The binder covers a largely helical face of a STAS domain-containing protein from Pseudomonadota, where exposed hydrophobic side chains lie among polar ones. The binder is a nanobody, numbered sequentially along its chain. All structures and binding effects here are computed, and are presumably reasonable estimates, but none is a measurement.

Target sequence: MSQMTVEDANTWHLSGELTFATVSALFAELHQRAQQTWPQTIDLRDVTHTDSAGLALLIELRRQTQNSPLVFRNLPTQMMTLANVHSVQALLI

Starting nanobody: QVQLVESGGGLVQAGGSLRLSCAASGSTKSYLLVGWYRQAPGKQRELVAAIMSYRFTNYADSVKGRFTLSRDNAKNTVYLQMNSLKPEDTAVYYCNVLSNGQYWGQGTQVTVSS

Each trial makes replacements in the working design, the best nanobody so far.

## Trial 1: positions 30 and 98

The replacements are S to W at position 30 in CDR1, which grazes target E60, R63 and Q64, and L to Y at position 98 in CDR3, which rests on target V23 and S24. Following these changes, the nanobody is predicted to bind more weakly. No reliable pose emerges, so neither ring can be singled out.

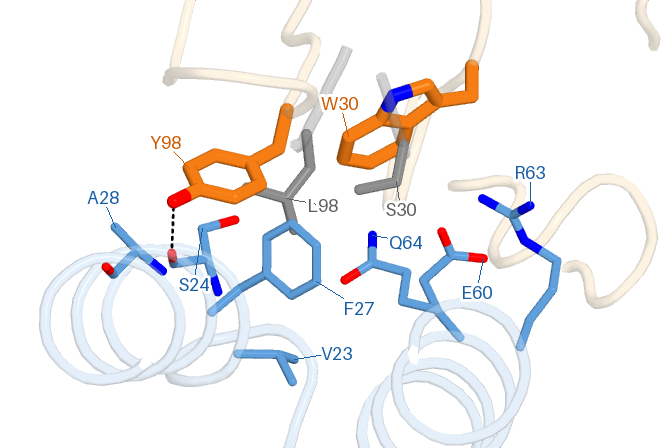
Binder S to W at position 30 and L to Y at position 98 near target V23, S24, E60 and R63, with old side chains gray, new ones orange and target residues blue. These views use one predicted model apiece and draw its polar contacts as dashes; a bond that most other predictions lack is treated as absent in the text.

## Trial 2: positions 98 and 99

L to F at position 98, against target V23 and S24, accompanies S to A at position 99, which brushes target F27. The pair may render the nanobody less potent in predicted binding. Its placement is again uncertain. Both trials put a ring at position 98, hinting at limited room, though neither tests it alone.

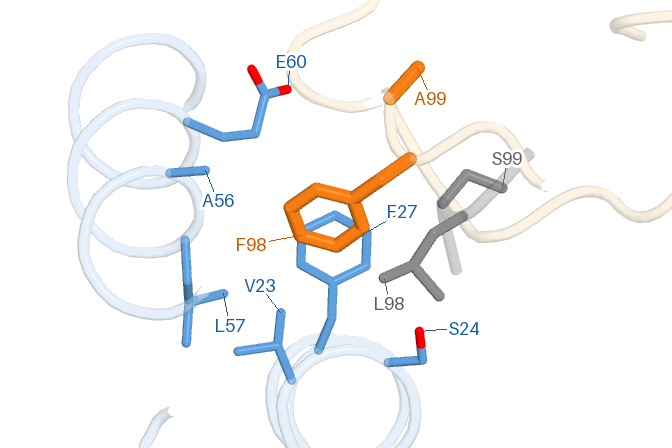
Binder L to F at position 98 and S to A at position 99, with target V23, S24 and F27.

## Trial 3: positions 54 and 99

Under evaluation are Y to L at position 54 in CDR2, which lies against target I59 and L91, and S to F at position 99, at the edge of target F27. The result is a looser predicted binder, with no dependable pose to explain why.

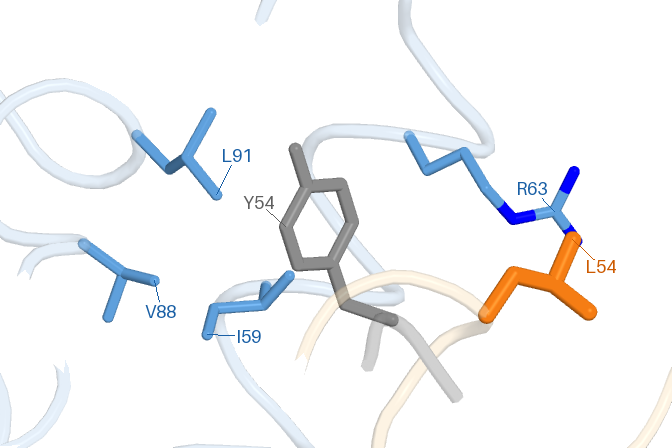
Binder Y to L at position 54, with target I59 and L91.

## Trial 4: positions 53 and 56

S to T at position 53 replaces a hydrogen-bond partner of target E60, while F to I at position 56 replaces a ring on target L55, A56 and H86. Afterwards, the nanobody is predicted to bind about as strongly as before. Binder T53 only skims target I59 and E60, and I56 retains just target H86. A new contact between binder A50 and target F20 may compensate. The starting nanobody remains the working design.

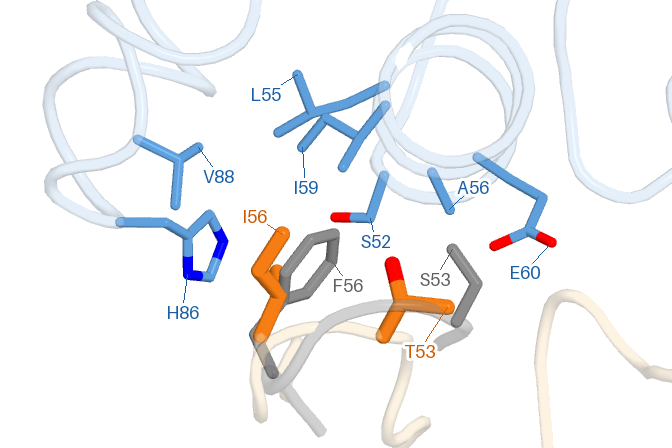
Binder S to T at position 53 and F to I at position 56, with target L55, A56, E60 and H86.

## Trial 5: positions 32 and 100

L to F at position 32 alters a CDR1 residue seated on target V23, F27, A56 and L57. N to R at position 100 alters one that grazes target F27, A28 and H31. Together they may render the nanobody more potent in predicted binding, and both are carried forward.

Binder F32 keeps the leucine's partners and adds target E60, while R100 makes no lasting contact. Binder M52 gains target V23, and S53 loses its hydrogen bond to target E60. The ring plausibly covers this hydrophobic patch more fully, although the arginine may also contribute.

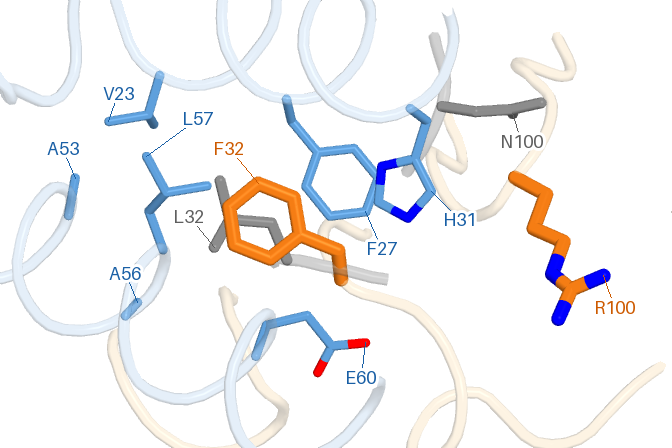
Binder L to F at position 32 and N to R at position 100, with target V23, F27, H31 and L57.

## Trial 6: position 32

Here F to M at position 32 is evaluated, replacing the ring on target V23, F27, A56, L57 and E60. The result is a looser predicted binder than the working design. The pose shifts, and binder positions 32, 53 and 56 all lose their packing against target A56, although S53 regains its bond to target E60. A flexible chain probably braces this patch less well than a flat ring.

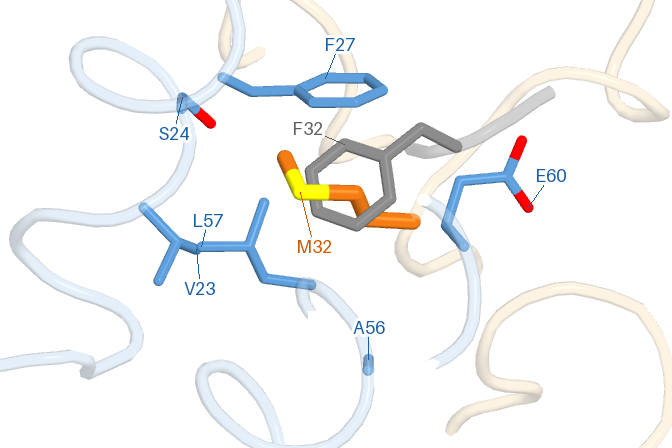
Binder F to M at position 32, with target V23, F27, A56 and L57.

## Trial 7: position 53

Binder S53 sits against target A56 and hydrogen-bonds to its backbone. Following S to W at position 53, the nanobody is predicted to bind more weakly. The tryptophan reaches target I59 and L91 instead, suggesting that it is too large for the serine's place beside the helix.

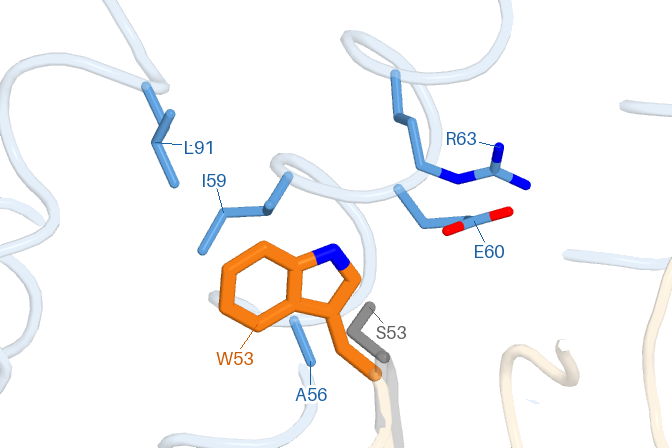
Binder S to W at position 53, with target A56, I59 and L91.

## Trial 8: positions 32 and 58

F to W at position 32 enlarges the ring on the patch around target F27. N to L at position 58 replaces a residue that touches target F20 and hydrogen-bonds to target S52. These may make the nanobody less potent in predicted binding. In a shifted pose, binder W32 loses target V23 and A56, and L58 only brushes target S52. Excess bulk, the missing hydrogen bond, or both could be responsible.

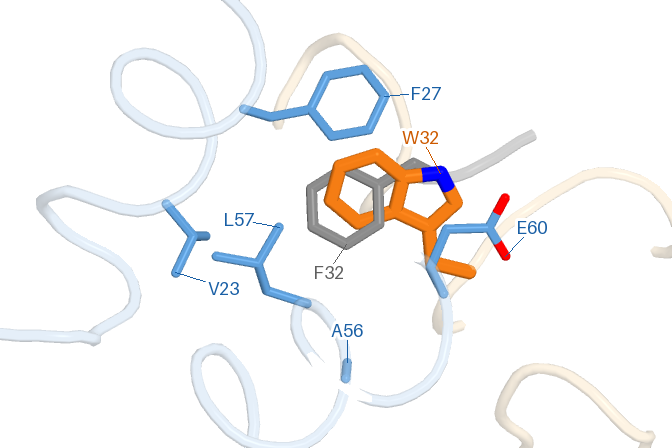
Binder F to W at position 32, with target V23, F27 and A56.

## Trial 9: positions 53 and 56

This trial evaluates S to T at position 53, bonded to the backbone of target A56, with F to L at position 56, which covers target L55, A56, I59 and H86. The product is a looser predicted binder. Binder T53 touches target A56 without the bond, and L56 no longer reaches target I59. Binder Y54 picks up target I59 and L91, apparently without offsetting these losses.

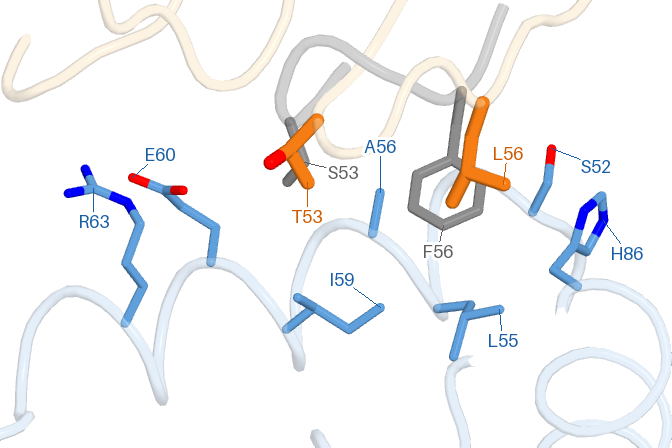
Binder S to T at position 53 and F to L at position 56, with target L55, A56, I59 and H86.

## Trial 10: position 54

In the working design, binder Y54 has no persistent target contact. Following Y to N at position 54, predicted binding is far weaker, and no credible pose is found. The contacts do not explain this, and an effect on the shape of CDR2 is only a possibility.

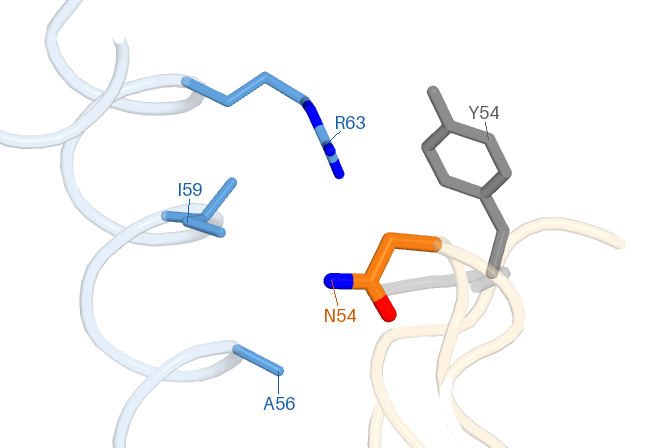
Binder Y to N at position 54, with target A56, I59 and R63.

## Trial 11: positions 56 and 59

F to K at position 56 replaces the ring on target L55, A56, I59 and H86, and Y to F at position 59 alters a residue that skims target F20. The pair may leave the nanobody less potent in predicted binding. The pose moves, binder K56 keeps only target H86, and F59 has no stable contact. A charged side chain probably suits this mostly nonpolar surface poorly.

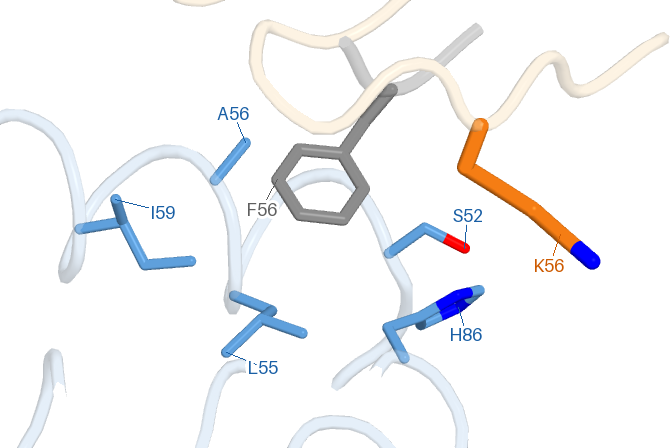
Binder F to K at position 56, with target L55, A56, I59 and H86.

## Trial 12: positions 52 and 54

The replacements evaluated are M to F at position 52, which lies on target F20, V23 and A53, and Y to G at position 54, which lacks a regular partner. The result is a tighter predicted binder and becomes the working design. Binder F52 holds the methionine's contacts and adds target A56, while G54 makes no steady contact. The ring may fill the space better, or glycine may ease the loop's turn, but the trial cannot separate these effects.

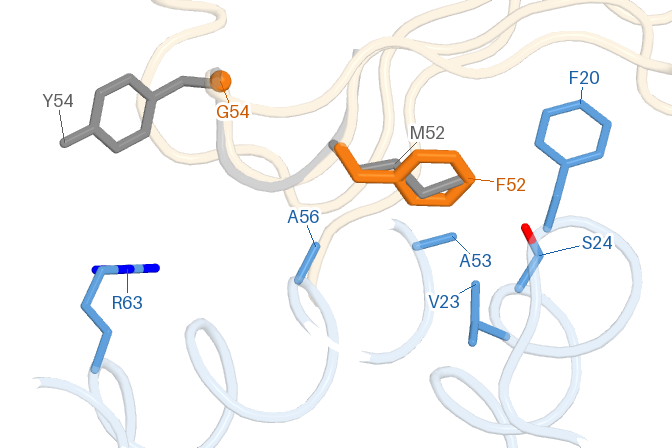
Binder M to F at position 52 and Y to G at position 54, with target F20, V23, A53 and A56.

## Trial 13: positions 53 and 56

S to F at position 53 replaces the serine bonded to the backbone of target A56. F to Y at position 56 adds a hydroxyl to the ring on target S52, L55, A56, I59 and H86. Following both, the nanobody is predicted to bind far more weakly, and its pose is unresolved. Crowding at position 53 would agree with the tryptophan result, but the tyrosine may share the cost.

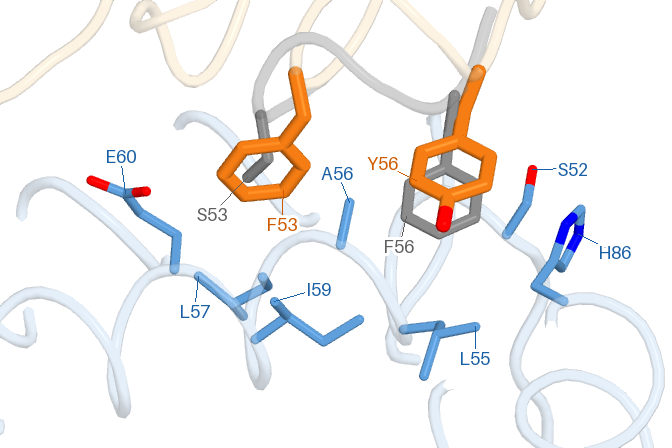
Binder S to F at position 53 and F to Y at position 56, with target L55, A56, I59 and H86.

## Trial 14: position 99

S to P at position 99 changes a residue in slight contact with target F27. It may leave the nanobody about equally potent in predicted binding. The proline settles against target F27 while binder F32 loses target V23, perhaps an even exchange. The serine is retained.

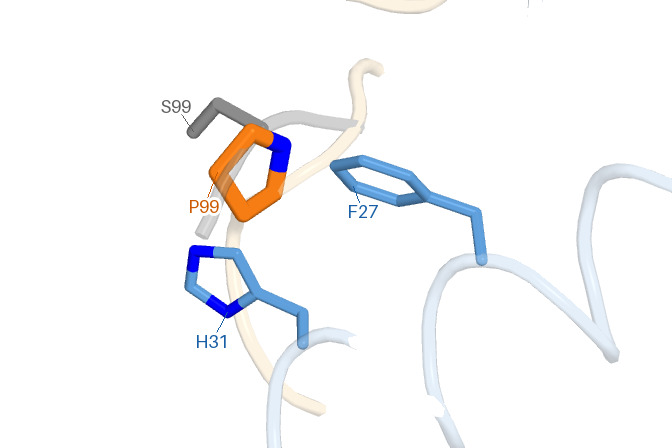
Binder S to P at position 99, with target F27 and H31.

## Trial 15: position 98

Next evaluated is L to Q at position 98, where the leucine lies against target S24 and F27. The result is a tighter predicted binder, and the replacement is kept. Glutamine preserves both contacts and hydrogen-bonds to the side chain and backbone of target S24. Binder S30 also gains a bond to target R63. The slender amide likely satisfies polar groups that leucine could only cover.

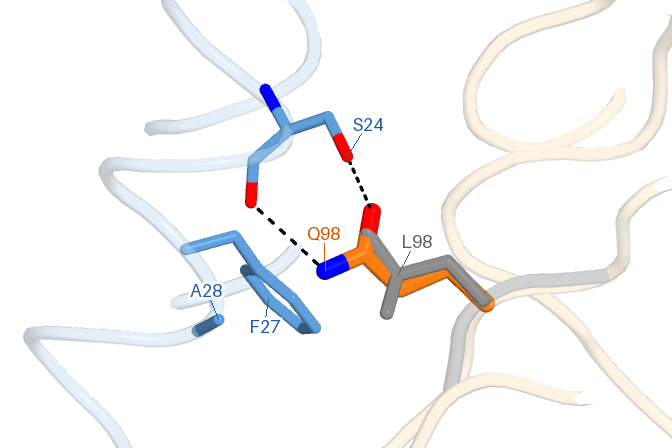
Binder L to Q at position 98, with target S24, F27 and A28.

## Trial 16: positions 34 and 53

V to L at position 34 changes a CDR1 residue with no consistent target contact, and S to A at position 53 replaces the serine bonded to the backbone of target A56. Following these replacements, the nanobody is predicted to bind more strongly, and both are adopted. Binder A53 nestles against target A56, and binder A60 now touches target F20. Small size may matter more at position 53 than the hydrogen bond, though L34, still without a steady contact, could help indirectly.

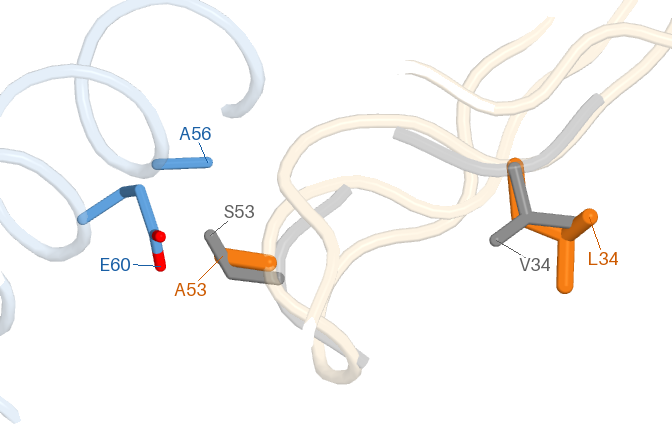
Binder V to L at position 34 and S to A at position 53, with target A56 and E60.

## What the predictions favor

The best design overall is that of trial 16, with a confidently modelled interface and far better predicted binding than the start. It carries F32, L34, F52, A53, G54, Q98 and R100.

Final nanobody: QVQLVESGGGLVQAGGSLRLSCAASGSTKSYFLLGWYRQAPGKQRELVAAIFAGRFTNYADSVKGRFTLSRDNAKNTVYLQMNSLKPEDTAVYYCNVQSRGQYWGQGTQVTVSS

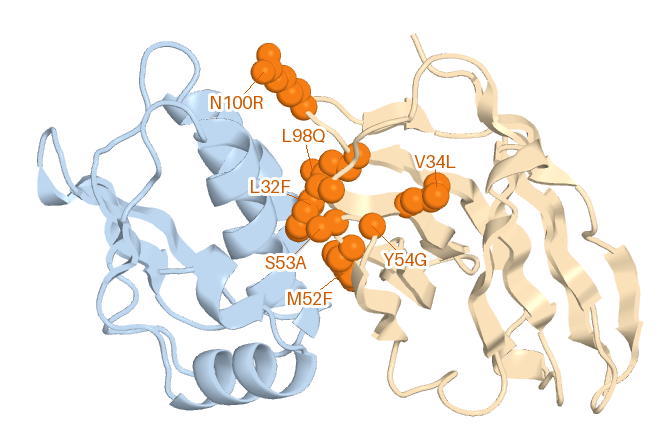
The whole final complex, with the target pale blue, the binder pale orange and side chains that differ from the start as orange spheres.

The predictions favor a hydrophobic center built from three binder phenylalanines that meet at target A56. F32 also covers target V23, F27 and L57, F52 covers target F20, V23 and A53, and F56 covers target L55, I59 and H86. Between them, binder position 53 is best kept small. Binder L47, N58 and A60 surround target F20.

Around this center, the modelled interface calls for hydrogen-bonding side chains: binder Q98 and Y37 for target S24, N58 for target S52, and S30 for target R63.

The clearest replacements to avoid are methionine at binder position 32, tryptophan at 53 and asparagine at 54. Tryptophan at 32, phenylalanine at 53, rings at 98, leucine at 58, and leucine, lysine or tyrosine at 56 also accompany weaker predicted binding, although each is tested only alongside another change.